The target was a bacterial cytokinin riboside 5'-monophosphate phosphoribohydrolase.

Target sequence: MNIAVYCGSNFGNNPAFAAAATELGTWMGQSGHNLVYGGSSVGLMGLVSRATLDAGAKAIGVEPAFFLEQGIPQHKDVELRVVETMSERKAMMIELADAFVALPGGVGTLEEIIEIMSRIHLELGQTDCYLLNVEGYWGDFKAMLQSMSAQGFVSAADLDHYHFPATVGELSELLG

Starting minibinder sequence: MNLPQVLNMMREQAEYAQSEQQVEQALEIAIAIAKTFGLSEDELEEIRQEALVLLEEARERMRRRQ

This is the structural model for those sequences.
């Protein structure tokens, strides 16, 4: 299947983030899954895409034209889809993907995975999403969602579809 | 993941390094990946030796700019 991976454009400050990105990409390629991602070769995006390609699967990058005009680096063996706007980039990644995974990242990563959570709640075609909780990176966000549920804004049924596997091994068991 | 693949990733990251710290980060990442994939202690040492080469290459690039 095609797996969208949302992640940071840098490495963060814990080498475990990079190790997880590489392990995820390797697992996807070895399992016959293709990567859908932001398209650049920087940070965690570069690692997950390189690992997927090295394991023998496709990486489909979705980049707005203005990033390419700015010279944002790319792996040469990526299937590149060029769009005009950031909104089109996000929409195309959703259209191309069968499953949605977040690696560690900043507010852009969070925005992307929260859109999937919203689409799951609204039953717009997505059923589950997965935040790879490397050394507890997503723990505070998970706690915030639980608080929203306790305060009546997020249903327990919706929470059951937002998964926080700690390892690529756990993620692989959930995705099959 | 095998040793040639880890070395290639480290070299690619170091190629764009703008500081010694970025090369040192590339090494830390390579070691973390290698351990995750169960590479041997001898293989970890090869990664460290290659990182020393990349660090010296980065230092030389920075000297030429100064």
């Amino acid at each position: 299947m095609n797996i969208a991976v949302y992640c940071g454009s840098n490495f963060g400050n814990n080498p475990a983030f990079a190790a997880a990105a590489t392990e995820l990409g390797t697992w996807m390629g070895q399992s016959g899954h293709n990567l859908v991602y932001g398209g650049s070769s920087v940070g965690l995006m570069g690692l997950v895409s390189r690992a997927t390609l090295d394991a023998g699967a496709k990486a489909i990058g979705v980049e707005p034209a203005f990033f390419l005009e700015q010279g944002i680096p790319q792996h040469k063996d990526v299937e590149l889809r060029v769009v005009e706007t950031m909104s089109e980039r996000k929409a195309m990644m959703i259209e191309l993907a069968d499953a949605f995974v977040a690696l560690p990242g900043g507010v852009g990563t969070l925005e992307e995975i929260i859109e999937i959570m919203s689409r799951i709640h609204l039953e717009l075609g997505q059923t589950d999403c997965y935040l790879l909780n490397v050394e507890g990176y997503w723990g505070d966000f998970k706690a915030m969602l639980q608080s929203m549920s306790a305060q009546g804004f997020v249903s327990a049924a919706d929470l059951d579809h937002y998964h926080f596997p700690a390892t690529v091994g756990e993620l692989s068991e959930l995705l099959g | 993941m095998n040793l040639p693949q880890v070395l290639n990733m480290m070299r690619e990251q170091a190629e764009y390094a703008q500081s010694e710290q970025q090369v040192e980060q590339a090494l830390e990442i390579a070691i973390a990946i290698a351990k995750t994939f169960g590479l041997s202690e001898d293989e970890l040492e090869e990664i460290r030796q290659e990182a020393l080469v990349l660090l010296e290459e980065a230092r030389e690039r920075m000297r030429r700019r100064q």

All structures were computer models, and the effects on binding were predicted from them rather than measured.

## Step 1

The binder substitutions Gln13Phe and Ile33Ser were predicted to be strongly deleterious. In the starting design, which served as the reference, Gln13 on helix 1 lay against target Phe11, and Ile33 on helix 2 covered target Ala19 and Thr22. The variant could not be placed reliably on the target. Serine may have removed nonpolar packing and phenylalanine may have crowded its site, but their effects were not separable.

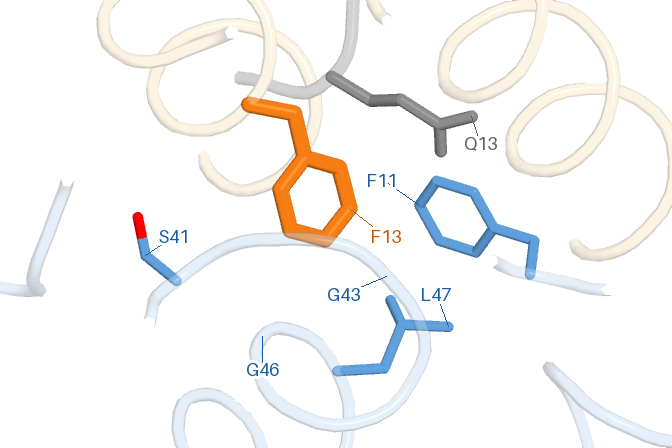
Gln13Phe near target Phe11, Ser41 and Leu47, with the old side chain gray, the new one orange and target residues blue. These views use one predicted model apiece and draw its polar contacts as dashes; the text follows the consensus of the predictions, so the two can differ.

## Step 2

With Met9Ser, Ile33Leu and Phe37Asn, predicted affinity fell sharply. Binder Met9 had reached target Thr22, Leu47, Arg50 and Ala51, while binder Phe37 lay along a target helix at Thr22, Glu23 and Thr26. No dependable binding mode emerged, possibly because large hydrophobic side chains on both binder helices became small and polar at once.

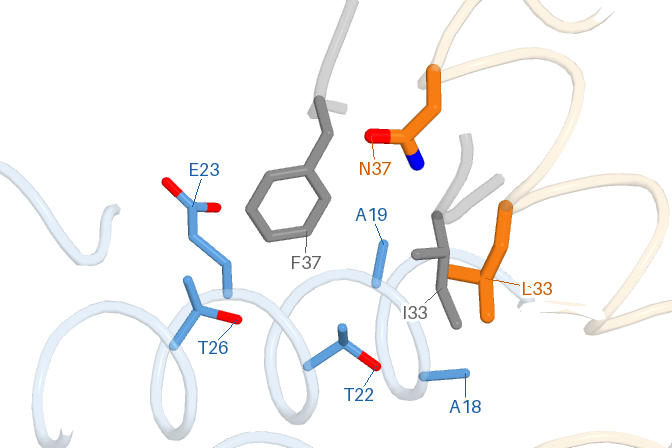
Ile33Leu and Phe37Asn beside target Ala19, Thr22, Glu23 and Thr26.

## Step 3

Glu12Ser, Ile29Val and Ile33Met also brought a large fall in predicted affinity. Binder Glu12 had only grazed target Arg50 and His75, whereas Ile29 rested on target Phe11 and Ala18. The variant's placement was uncertain. Both isoleucine replacements remained hydrophobic, so shape may have mattered, although a cost from losing the glutamate could not be excluded.

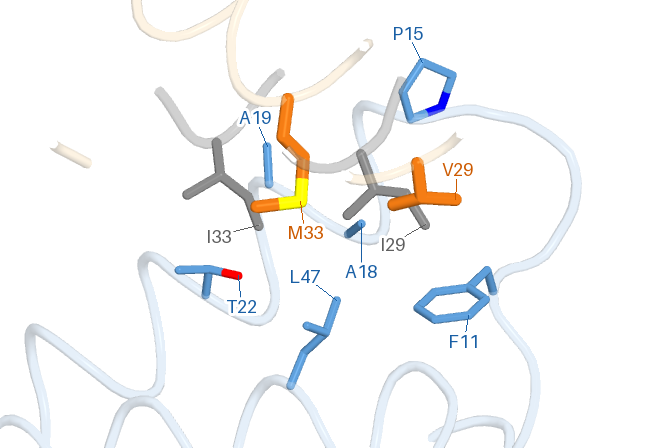
Ile33Met and Ile29Val with target Phe11, Ala18, Ala19 and Thr22.

## Step 4

Pairing Glu12Arg with Ile29Trp was predicted to be highly deleterious. The models gave no trustworthy complex. Tryptophan was plausibly too bulky for the space beside target Phe11 and Ala18, and the new arginine may have been repelled by target Arg50.

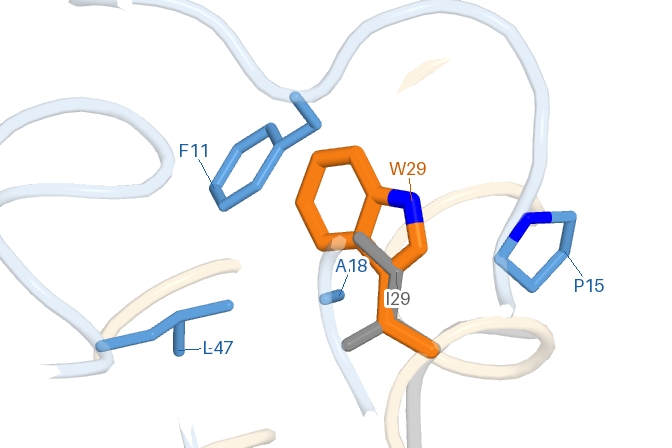
Ile29Trp laid onto the earlier design's pose, near target Phe11, Pro15, Ala18 and Leu47.

## Step 5

After Gln5Glu, Glu28Arg and Ile33Leu, predicted affinity fell. Binder Gln5 had brushed target Asp54, and binder Glu28 had brushed target Pro15; their replacements could not be located with confidence. An acid near target Asp54 could have been unfavorable, as could leucine's different branching against target Ala19 and Thr22.

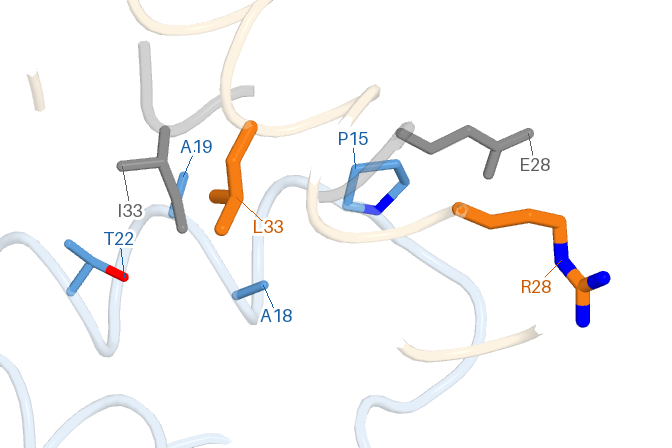
Ile33Leu and Glu28Arg facing target Pro15, Ala19 and Thr22.

## Step 6

Gln13Met, Ile29Lys and Thr36Arg lowered predicted affinity steeply, leaving the starting design as the reference. Binder Gln13 and Ile29 had shared target Phe11, and binder Thr36 had met target Glu23. The variant had no well-defined pose. Arginine might have complemented that glutamate, but putting a charged lysine against nonpolar target Phe11 and Ala18 was probably costly.

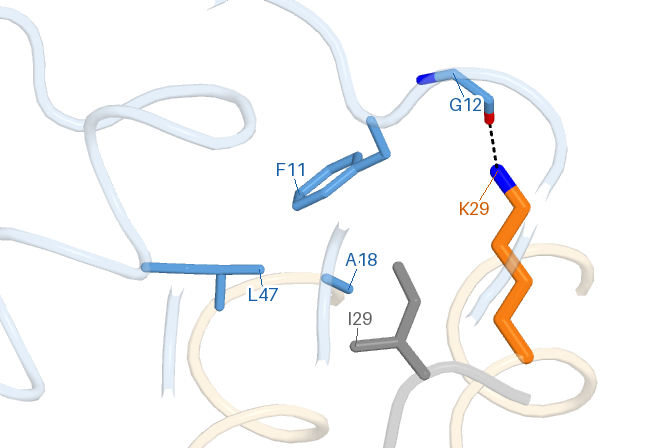
Ile29Lys among target Phe11, Gly12, Ala18 and Leu47.

## Step 7

Met9Ile, Gln18Arg and Leu52Pro were predicted to be beneficial, and all three entered the reference. Where methionine had spanned target Thr22, Leu47, Arg50 and Ala51, the shorter Ile9 leaned only on Arg50. Binder positions 18, in a loop, and 52, in helix 3, made no lasting target contact before or after. The contacts did not explain the gain, and proline's tendency to break helices left an indirect structural effect possible.

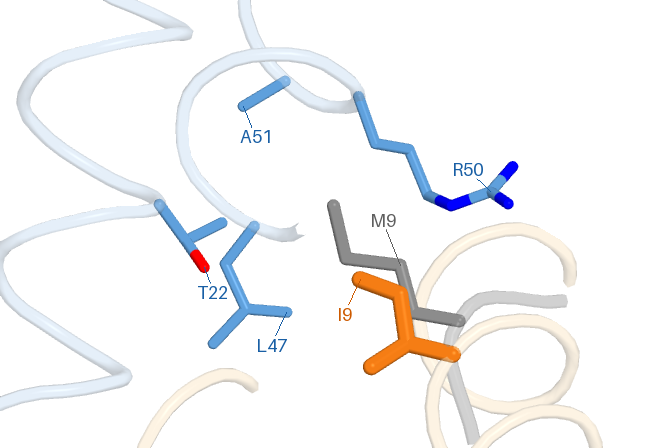
Met9Ile next to target Thr22, Leu47, Arg50 and Ala51.

## Step 8

Glu12Gln with Gln25Met was predicted to be deleterious. In the new reference, binder Glu12 formed a salt bridge with target Arg50, whereas neutral Gln12 held no stable contact. Binder Gln25 had touched target Phe11 and hydrogen-bonded to the backbone of target Gly12. Methionine, lacking the amide, moved to target Asn13 and Pro15, and binder Ile29 also reached that proline. The new packing apparently did not repay the lost polar interactions.

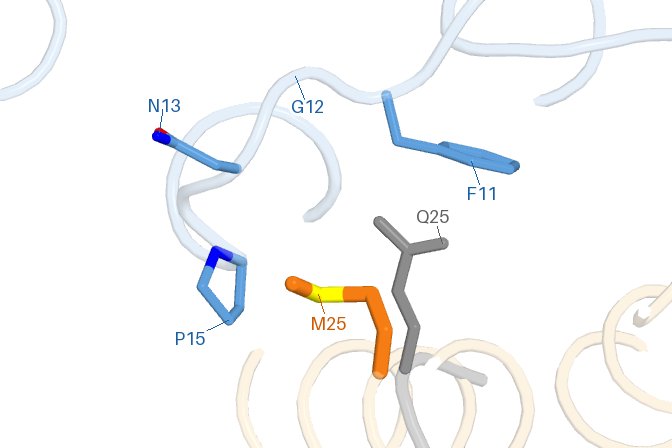
Gln25Met alongside target Phe11, Gly12, Asn13 and Pro15.

## Step 9

With Gln5Tyr and Glu20Asp, predicted affinity rose, and the variant became the reference. Binder Gln5 had scarcely reached target Asp54; the larger tyrosine lay against it and hydrogen-bonded to the backbone of target Ala51. Binder Met1 lost its contact with target Thr22, and neither acid at position 20 engaged the target consistently. Tyrosine offered the more visible explanation, though it was not tested alone.

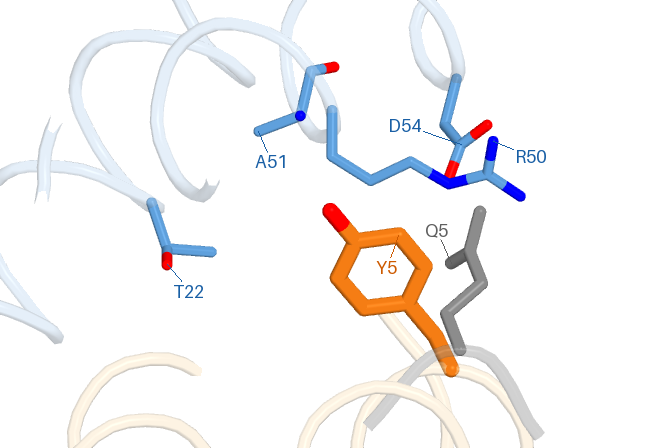
Gln5Tyr near target Arg50, Ala51 and Asp54.

## Step 10

Tyr5Glu and Gln13Arg caused a steep fall in predicted affinity. No reliable arrangement replaced the one in which binder Tyr5 met target Ala51 and Asp54 and binder Gln13 met target Phe11. As in step 5, glutamate may have been repelled by target Asp54, while arginine may have fitted poorly beside target Phe11.

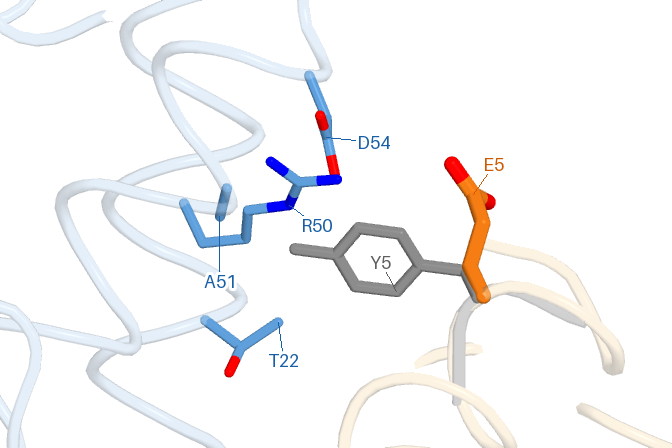
Tyr5Glu superimposed on the earlier design's pose, with target Arg50, Ala51 and Asp54.

## Step 11

The prediction for Ile29Gln plus Phe37Ala was deleterious. Binder Gln29 still reached target Phe11 and Ala18, but Ala37 only skimmed target Thr22 and gave up Glu23 and Thr26. The binder shifted, separating its Tyr5, Ile9 and Gln25 from target Asp54, Leu47 and Phe11, respectively, while its Met1 settled on target Thr22, Leu47 and Arg50. Alanine may have been too short to support that part of helix 2.

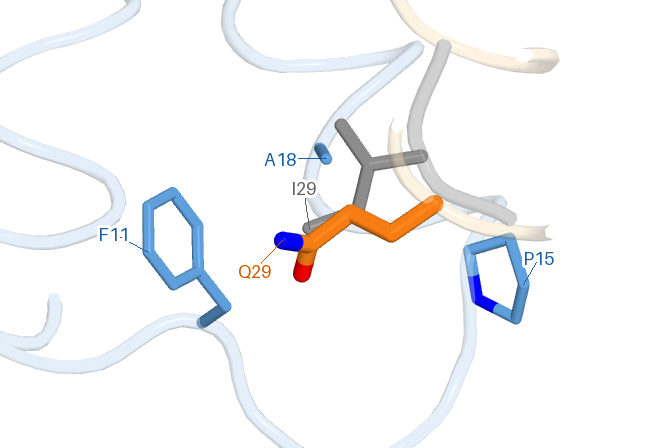
Ile29Gln with target Phe11, Pro15 and Ala18.

## Step 12

Tyr5Ala, Glu28Leu and Ile33Phe together were predicted to be severely deleterious. In the reference, binder Glu28 rested on target Pro15; the variant's contacts were too uncertain to read. Alanine could not supply the tyrosine's side-chain hydrogen bond, and phenylalanine may have overfilled the space at target Ala19 and Thr22.

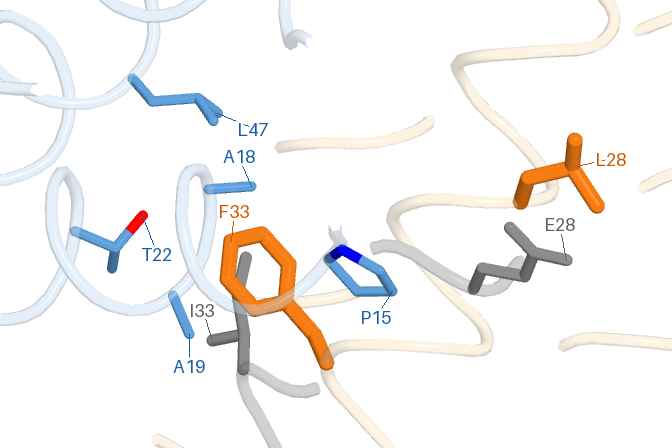
Ile33Phe and Glu28Leu opposite target Pro15, Ala19 and Thr22.

## Step 13

On introducing Ile9Met, Ile29Val and Lys35Glu, predicted affinity fell. Binder Met9 kept target Leu47 and added Arg50, while binder Val29 added target Leu47 to Phe11 and Ala18. Binder Glu12 gained a hydrogen bond to target His75, as did binder Gln13 and Tyr16 to target Ser41. Position 35 still had no persistent contact, and binder Ile33 lost target Ala19. These changes, mostly gains, did not account for the fall.

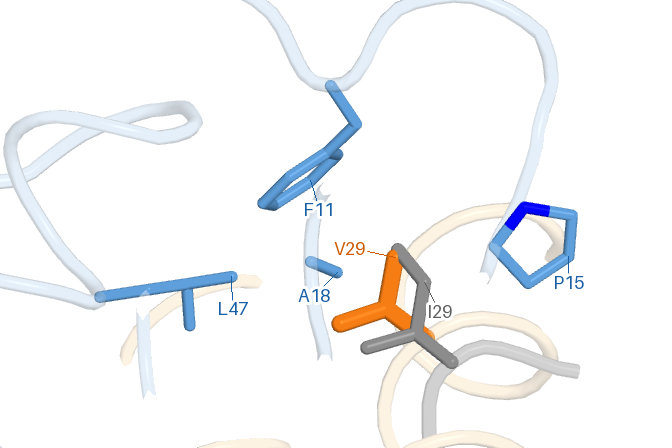
Ile29Val beside target Phe11, Ala18 and Leu47.

## Step 14

Tyr5Gln and Met10Gln were predicted to be deleterious. Binder Gln5 lost the hydrogen bond to target Ala51 and only grazed Asp54. Binder Ile9, Glu28 and Ile33 left target Leu47, Pro15 and Ala19, respectively, although Met1 gained target Thr22 and Ala51 and Tyr16 bonded to target Ser41. Position 10 had no regular target contact in either form, so any cost there was probably indirect, perhaps through the binder's own packing.

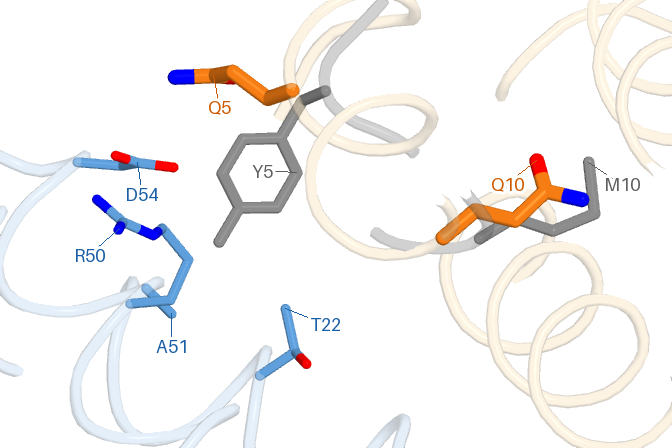
Tyr5Gln and Met10Gln with target Thr22, Ala51 and Asp54.

## Step 15

Glu28Met with Phe37Gln was predicted to be neutral, and the reference was retained. Binder Met28 kept the contact with target Pro15. Gln37 lost target Glu23 but stayed against Thr22 and hydrogen-bonded to Thr26. The pose shifted, with the same losses elsewhere as in step 11, and binder Met1 reached target Leu47, Arg50 and Ala51. A polar side chain of sufficient length seemed able to replace the ring, at least in this pairing.

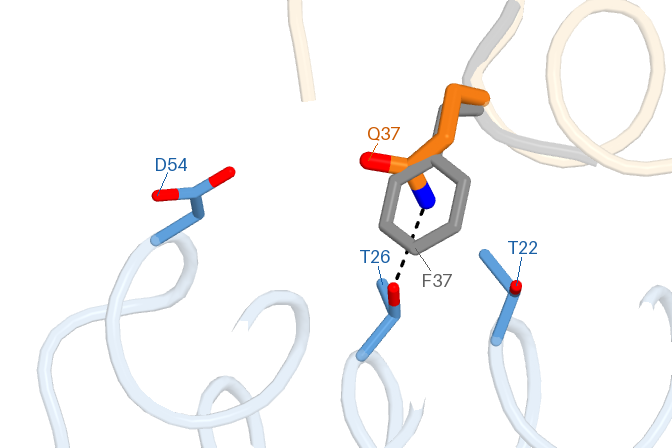
Phe37Gln near target Thr22 and Thr26, with the old binder laid onto the new pose.

## Step 16

Tyr5Gln and Ala26Val raised predicted affinity and were both kept. Binder Gln5 again gave up the bond to target Ala51, while Val26 lightly touched target Phe11, which alanine had not steadily reached. Binder Met1 gained target Thr22 and Ala51, and Gln13 hydrogen-bonded to the backbone of target Ser41; binder Ile9 and Ile33 lost target Leu47 and Ala19, respectively. The contrast with step 14 suggested that valine helped, perhaps by adjusting how the helices sat together, and that tyrosine was dispensable.

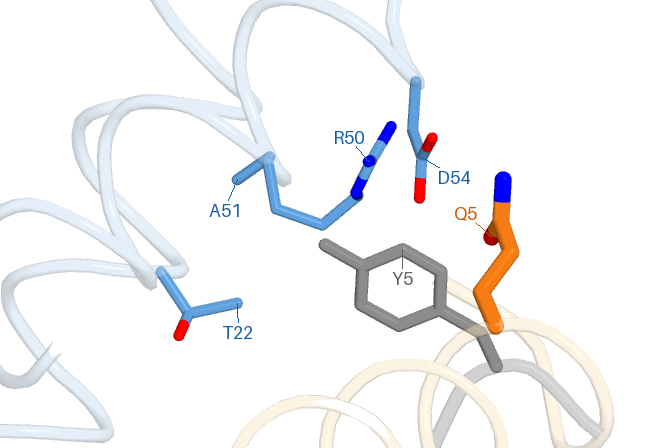
Tyr5Gln facing target Thr22, Arg50, Ala51 and Asp54.

## The resulting design

The step 16 variant was the best overall, with a confidently modelled interface and predicted binding far better than at the start. It carried Met9Ile, Gln18Arg, Glu20Asp, Ala26Val and Leu52Pro.

Final sequence: MNLPQVLNIMREQAEYARSDQQVEQVLEIAIAIAKTFGLSEDELEEIRQEAPVLLEEARERMRRRQ

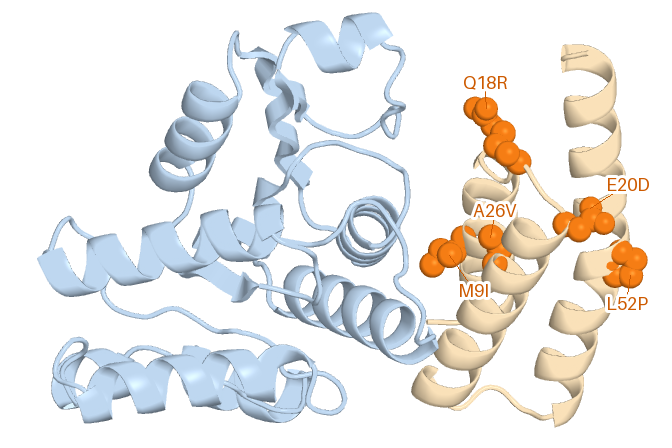
The whole final complex, with the target pale blue, the binder pale orange and side chains that differ from the start as orange spheres.

## What the predictions favored

On binder helix 2, the predictions favored a closely fitted, mostly nonpolar face: Ile29 on target Phe11 and Ala18, Ala32 and Glu28 on target Pro15, and Ile33 and Phe37 around target Thr22. Every variant replacing either isoleucine fared worse, though always alongside other substitutions. Position 37 appeared to need enough length to reach target Thr26, with either a ring or an amide.

Polar side chains completed the favored interface. Binder Glu12 formed a salt bridge with target Arg50, against which Ile9 also rested. Binder Gln13 and Gln25 both touched target Phe11 and hydrogen-bonded to the target backbone, the former at Ser41 and Gly43 and the latter at Gly12. Binder Tyr16 bonded to target Ser41 and lay against Val42 and Pro73.

Within the limits of combined substitutions, the predictions favored keeping those side chains, with valine at binder position 26 and glutamine or tyrosine at 5. They argued against an acid at 5, loss of the acid at 12 or the amides at 13 and 25, a short side chain at 37, and changes in size, branching or charge at 29 and 33.